# Fitting a minibinder to a DUF2935 protein

A histidine, able both to stack against side chains and to form hydrogen bonds, sits among the helices of this binding site. It belongs to the target, a DUF2935 domain-containing protein from the Terrabacteria group.

Target sequence: MVNEVEEYLRVLKYLKNSQVPPTFHELHHHLVWLLDASGHAGAINDNLDQTEKRLKEVSDTYRRHFEDFYLKAVEMTGYLRTNLESFPALSRMNNDVSLEIRLFMGFLEELEELELSEQALGSFAPLMADHMYREECYYLTKVAQSARTELPECDPGKPRTQREE

Starting binder, 77 residues with three helices: MSEEEDSDDVLKIAIDFVFLVLIALEQYPNSKQWSYEYREKVKEALEAVAELFEKNPKVDEAFKEIFKEFKKRRKRR

Modelled complex:
Amino acid sequence: MVNEVEEYLRVLKYLKNSQVPPTFHELHHHLVWLLDASGHAGAINDNLDQTEKRLKEVSDTYRRHFEDFYLKAVEMTGYLRTNLESFPALSRMNNDVSLEIRLFMGFLEELEELELSEQALGSFAPLMADHMYREECYYLTKVAQSARTELPECDPGKPRTQREE
Amino acid sequence: MSEEEDSDDVLKIAIDFVFLVLIALEQYPNSKQWSYEYREKVKEALEAVAELFEKNPKVDEAFKEIFKEFKKRRKRR
Repeated sequence: MVNEVEEYLRVLKYLKNSQVPPTFHELHHHLVWLLDASGHAGAINDNLDQTEKRLKEVSDTYRRHFEDFYLKAVEMTGYLRTNLESFPALSRMNNDVSLEIRLFMGFLEELEELELSEQALGSFAPLMADHMYREECYYLTKVAQSARTELPECDPGKPRTQREE
Repeated sequence: MSEEEDSDDVLKIAIDFVFLVLIALEQYPNSKQWSYEYREKVKEALEAVAELFEKNPKVDEAFKEIFKEFKKRRKRR
């Protein structure tokens, strides 16, 4: 997705110059990563075999929920014209998104294990589940940093699984 | 506050991000459906990663270690 790759380029610009990327407002991260998360859930649904009805329904539910969160984030961006950088509705959204993303990360771990053991029908590669998990972990980390709340216990740079740090 | 905690903050961030980017770009099942603009952005990102490796040998070493662990992960279950 173009938005995702543009974020990669922005971050890499700092890293290749040995600089730590600046912290952005959490709505920036919501706008980048919620649409991406919805796309991930949609891709999972598309690549699961039609006989995997339960897994397809779960992934479609996540797709819709992330899309709804994305649309809410877009609406909240319009509120920034009131010079509010933090407000109760945003804090609630941060919490609601974080919970849903953590649940999705658990689903990704389960799906990865099913694909590694060849127990799920479809063409979804285990490496894509691992990639999606890392992006969600990265997203939660950026939201926590921007909102100055507790960091997640996952590590986007470690192979396979989240571990508390 | 210290998102630059002390030891190689830039190095850790670079390792996390490079691994994330490279896996995504290598494993993306719909790559043939990418627009020209998207492919050009991906190419630009990969060139930036190559420059990062050239300038930071420690990132290259760390990436090799992460990739080694990634291969081992496929065998644990």

Every structure and outcome here comes from a predictive model, not a measurement, and real binding may differ. Each round edits the best design so far and is compared with it.

## Round 1: Phe63 to Glu

What happens when Phe63, in the binder's third helix, becomes Glu?

Result: The edit is predicted to be deleterious and is dropped. Phe63 has no consistent contact with the target, yet the variant cannot be placed confidently. The ring may support the binder's own fold, a job that suits a charge poorly.

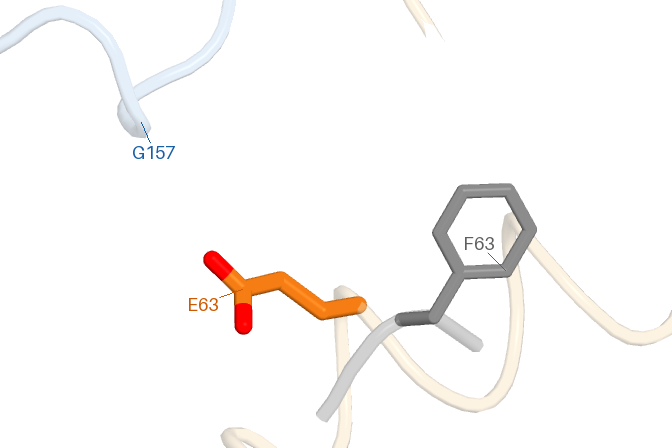
Phe63 to Glu near target Gly157, with the variant overlaid on the earlier pose, the old side chain gray, the new one orange and the target's residues blue. In every panel, a dashed line is a polar contact in that particular model; only those that persist from model to model count as bonds in the text.

## Round 2: Glu44 to Asp and Phe70 to Tyr

Can the binder take Glu44 to Asp in its second helix together with Phe70 to Tyr in its third?

Result: By the model, this variant is less likely to bind, so neither edit stays. Glu44 rests on target Leu9, and Phe70 on target Leu127 and Asp130. With a shorter acid and an added hydroxyl, no reliable pose emerges. Either edit could be responsible.

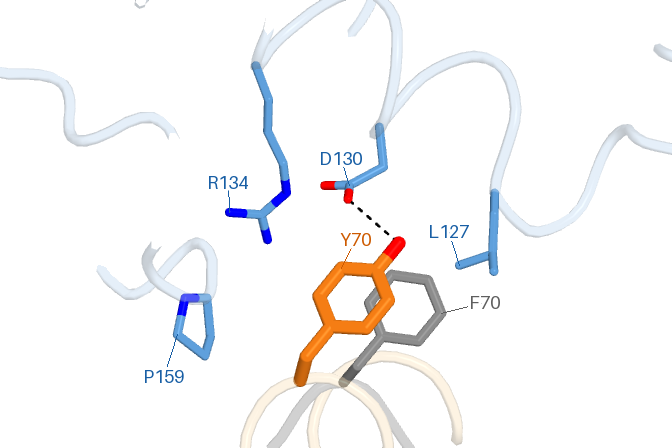
Phe70 to Tyr, with target Leu127, Asp130, Arg134 and Pro159.

## Round 3: Glu69 to Leu

How does the third helix respond to changing Glu69 to Leu?

Result: The modelled interface deteriorates, and Glu69 is retained. It lies against target Pro159, seemingly a fair partner for leucine, but the variant's placement is uncertain. The contacts do not explain why.

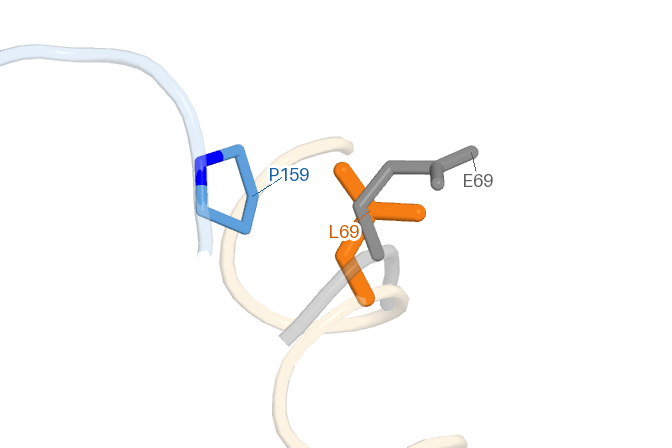
Glu69 to Leu beside target Pro159, with the variant overlaid on the earlier pose.

## Round 4: Ala24 to Lys and Ala45 to Val

What if two alanines grow, Ala24 to Lys in the first helix and Ala45 to Val in the second?

Result: The modelled interface improves, and both edits carry forward. Ala24 touches only target His131, whereas Lys24 also lies along target Tyr8 and forms a salt bridge with Glu135. Val45 keeps alanine's contact with target Leu9 and reaches Tyr8 too. Both plausibly fill spare room, but their contributions cannot be separated.

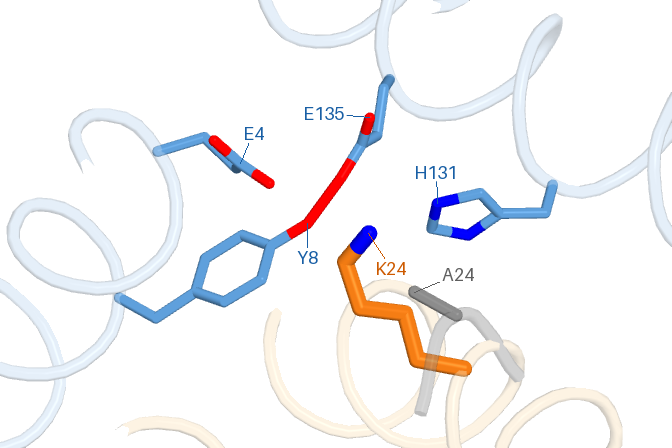
Ala24 to Lys, with target Glu4, Tyr8, His131 and Glu135.

## Round 5: Phe17 to Ile

What comes of changing Phe17 to Ile, midway along the first helix?

Result: This edit is predicted to be beneficial and is kept. Phe17 sits among target Tyr8, Val11, Leu12, Leu15 and Tyr138. Isoleucine holds all but Leu15, which binder Val10 now touches. A smaller hydrophobic side chain may let the helix settle more comfortably.

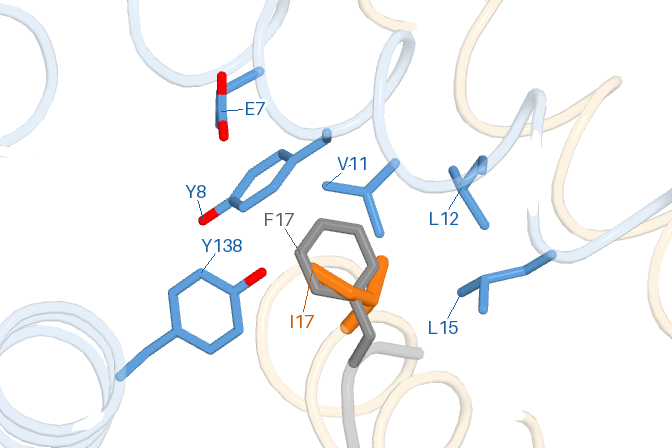
Phe17 to Ile, with target Tyr8, Val11, Leu12, Leu15 and Tyr138.

## Round 6: Asp16 to Glu

Does lengthening Asp16 to Glu, in the first helix, matter?

Result: The predicted effect is neutral, so Asp16 stays. Both acids touch target Tyr138 and Pro156. Glutamate escapes the like charge of target Asp155 but gives up a hydrogen bond to the target's Gly157 backbone, perhaps an even trade.

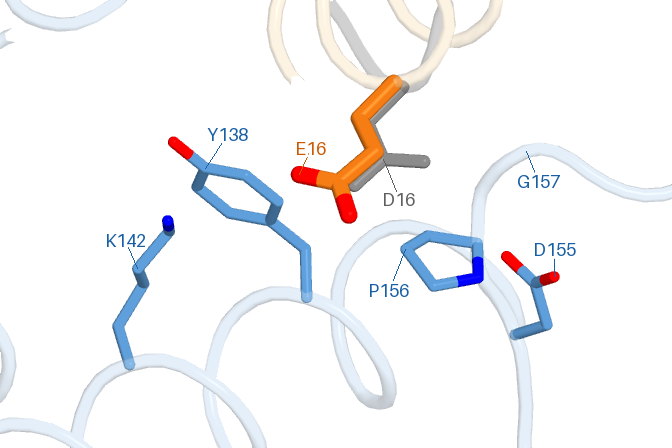
Asp16 to Glu, with target Tyr138, Asp155, Pro156 and Gly157.

## Round 7: Phe19 to Tyr

What does a hydroxyl do when Phe19, in the first helix, becomes Tyr?

Result: The modelled interface is essentially unchanged, and the edit is set aside. The ring stays on target Gly157 and exchanges Pro159 for Arg134. The hydroxyl finds no hydrogen bond with the target, which may be why nothing is gained.

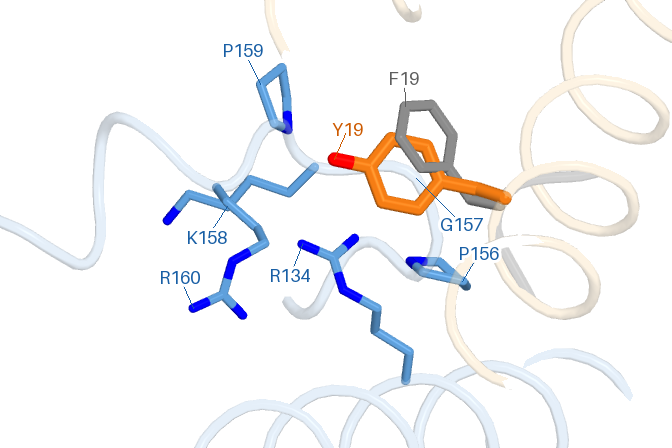
Phe19 to Tyr, with target Arg134, Gly157 and Pro159.

## Round 8: Leu52 to Lys

How does the binder fare with Leu52 to Lys in its second helix?

Result: It is far less likely to bind, by the model, and the edit is discarded. Leu52 nestles against target Leu15 and Lys16, while the lysine variant has no dependable pose. A positive charge probably sits badly between a hydrophobic residue and another lysine.

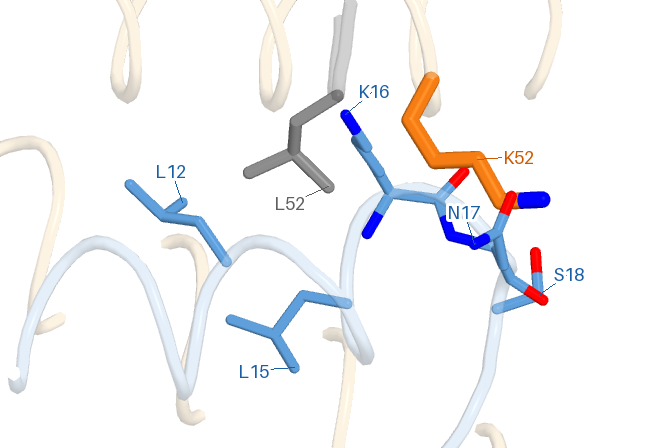
Leu52 to Lys near target Leu12, Leu15 and Lys16, with the variant overlaid on the earlier pose.

## Round 9: Glu44 to Leu

What follows from changing Glu44 to Leu in the second helix?

Result: The edit is predicted to be neutral and is not adopted. Either side chain leans on target Leu9, suggesting that glutamate's carbon stem already supplies the useful contact.

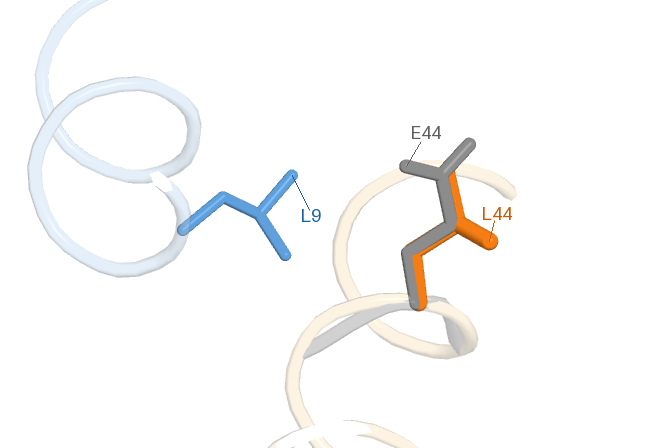
Glu44 to Leu beside target Leu9.

## Round 10: Val10 to Trp

What does the model make of Val10 to Trp, early in the first helix?

Result: Binding looks about as likely as before, so Val10 remains. Both residues meet the target's loop at Ser18, Gln19 and Val20. Tryptophan lets go of target Leu15, which binder Ala14 and Ile17 pick up. The loop seems to tolerate bulk without rewarding it.

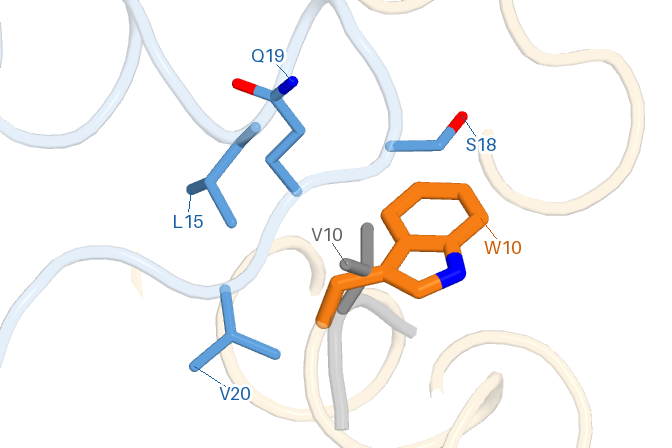
Val10 to Trp, with target Leu15, Ser18, Gln19 and Val20.

## Round 11: Ile23 to Thr

What happens if Ile23, late in the first helix, becomes Thr?

Result: The model finds this design more likely to bind, and it becomes the best design so far. Threonine preserves isoleucine's contacts with target His131 and Arg134 and adds a hydrogen bond to His131. The backbone of binder Lys24 also bonds to that histidine. A small polar side chain appears to suit these polar neighbours.

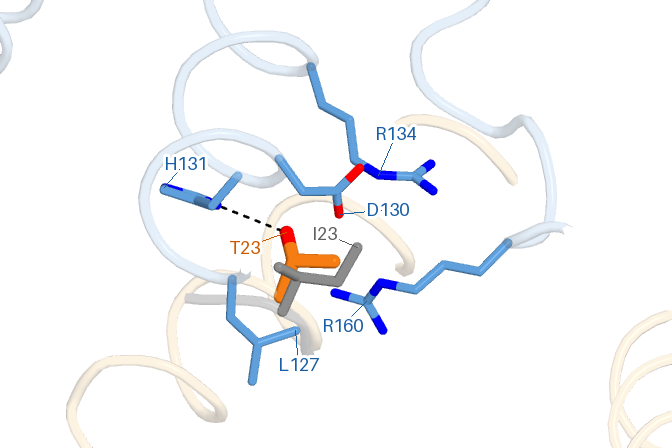
Ile23 to Thr, with target Asp130, His131 and Arg134.

## Round 12: Leu52 to Ile and Phe63 to Glu

How do Leu52 to Ile, in the second helix, and Phe63 to Glu, in the third, work together?

Result: The modelled interface deteriorates, and both are dropped. Ile52 still meets target Leu15 and Lys16, and position 63 still has no regular partner on the target. Binder Ile17 loses target Tyr138, and binder Thr23 loses target Arg134. The pair alone cannot show which edit is responsible.

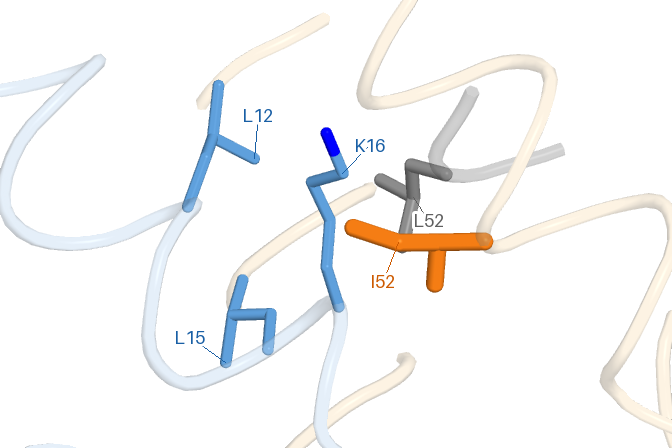
Leu52 to Ile, with target Leu12, Leu15 and Lys16.

## Round 13: Phe63 to Glu

What does Phe63 to Glu do by itself in the present design?

Result: It is predicted to be deleterious, so Phe63 stays. Neither residue steadily touches the target, yet binder Thr23 again slips from target Arg134, and binder Ile15 from target Gly157. This fits an indirect effect through the fold and could account for round 12.

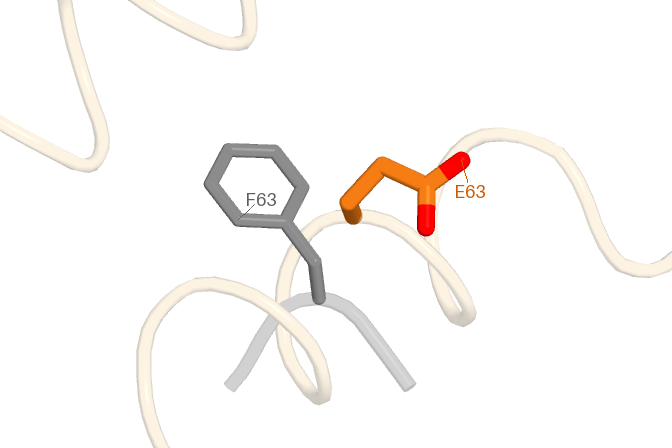
Phe63 to Glu, with the old binder overlaid on the new pose and no target residue near enough to draw.

## Round 14: Tyr28 to Phe

Does changing Tyr28 to Phe, in the loop after the first helix, make a difference?

Result: The prediction is neutral, and Tyr28 is retained. Phenylalanine reaches target Met128, where tyrosine has no lasting contact, but this touch apparently adds little.

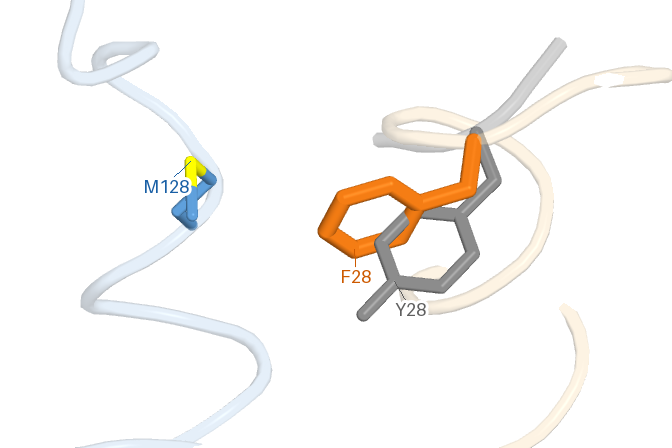
Tyr28 to Phe beside target Met128.

## Round 15: Val10 to Arg and Leu52 to Ile

What about Val10 to Arg in the first helix, with Leu52 to Ile in the second?

Result: Binding becomes less likely in the model, and neither edit stays. Both positions keep their partners, with Arg10 adding target Leu15 and Ile52 adding target Leu12. However, binder Asn56 loses its hydrogen bonds to target Ser18 and the backbone of Leu15 and Lys16. That loss may outweigh the extra packing, though neither edit can be singled out.

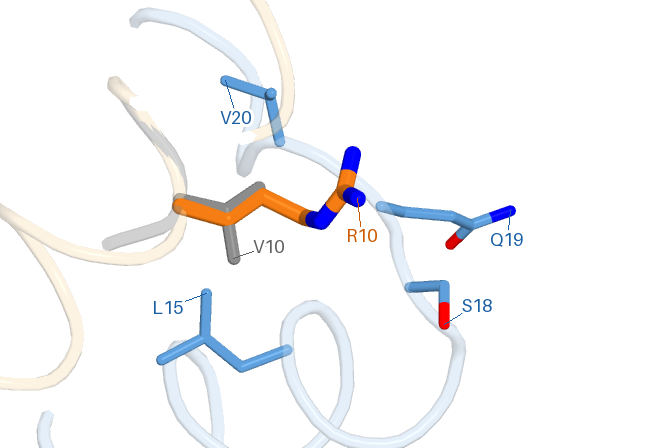
Val10 to Arg, with target Leu15, Ser18, Gln19 and Val20.

## Round 16: Asp16 to Glu

With Thr23 now in the binder, how does Asp16 to Glu fare?

Result: The modelled interface holds about level, and Asp16 stays. Glutamate keeps target Tyr138 and Pro156 and loses the Gly157 hydrogen bond, this time remaining near target Asp155. Binder Lys12 and Lys24 also lose salt bridges. The contacts do not explain why this costs so little.

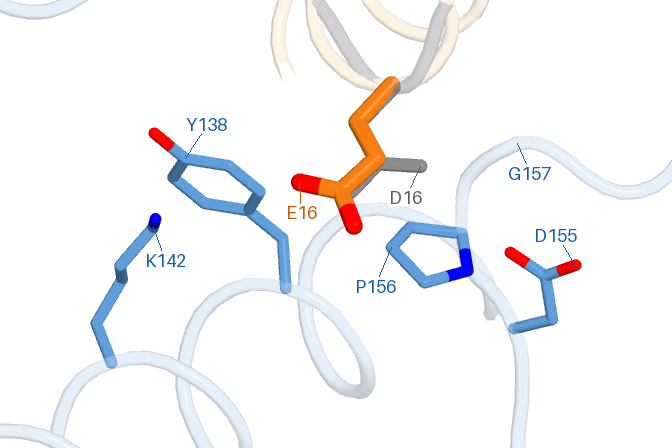
Asp16 to Glu, with target Tyr138, Asp155, Pro156 and Gly157.

## What this target wants

The best design overall comes from round 11 and carries Phe17 to Ile, Ile23 to Thr, Ala24 to Lys and Ala45 to Val. Its interface is confidently predicted, and by the model it is far more likely to bind than the start.

Final sequence: MSEEEDSDDVLKIAIDIVFLVLTKLEQYPNSKQWSYEYREKVKEVLEAVAELFEKNPKVDEAFKEIFKEFKKRRKRR

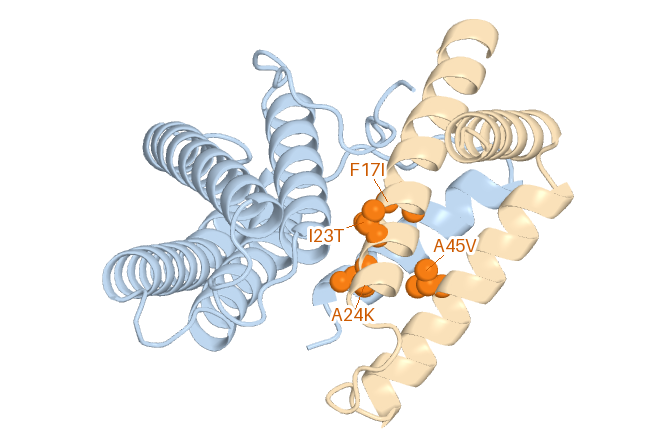
The final complex, with the target pale blue, the binder pale orange and the changed side chains as orange spheres.

The predictions favor hydrophobic side chains at binder positions 17, 20, 21, 45 and 52, covering target Tyr8, Leu9, Val11, Leu12, Leu15 and Tyr138, with isoleucine preferred over phenylalanine at 17. Beside that patch they favor polar partners: Thr23 bonding to target His131, and Lys24, tested only together with Val45, reaching target Glu4 and Glu135. Binder Asn56 holds the target's Leu15 to Ser18 stretch with hydrogen bonds that seem worth preserving.

Lone swaps at binder positions 10, 16, 19, 28 and 44 make little predicted difference. The model disfavors leucine at 69, glutamate in place of Phe63 even away from the interface, and, most strongly, lysine in place of Leu52.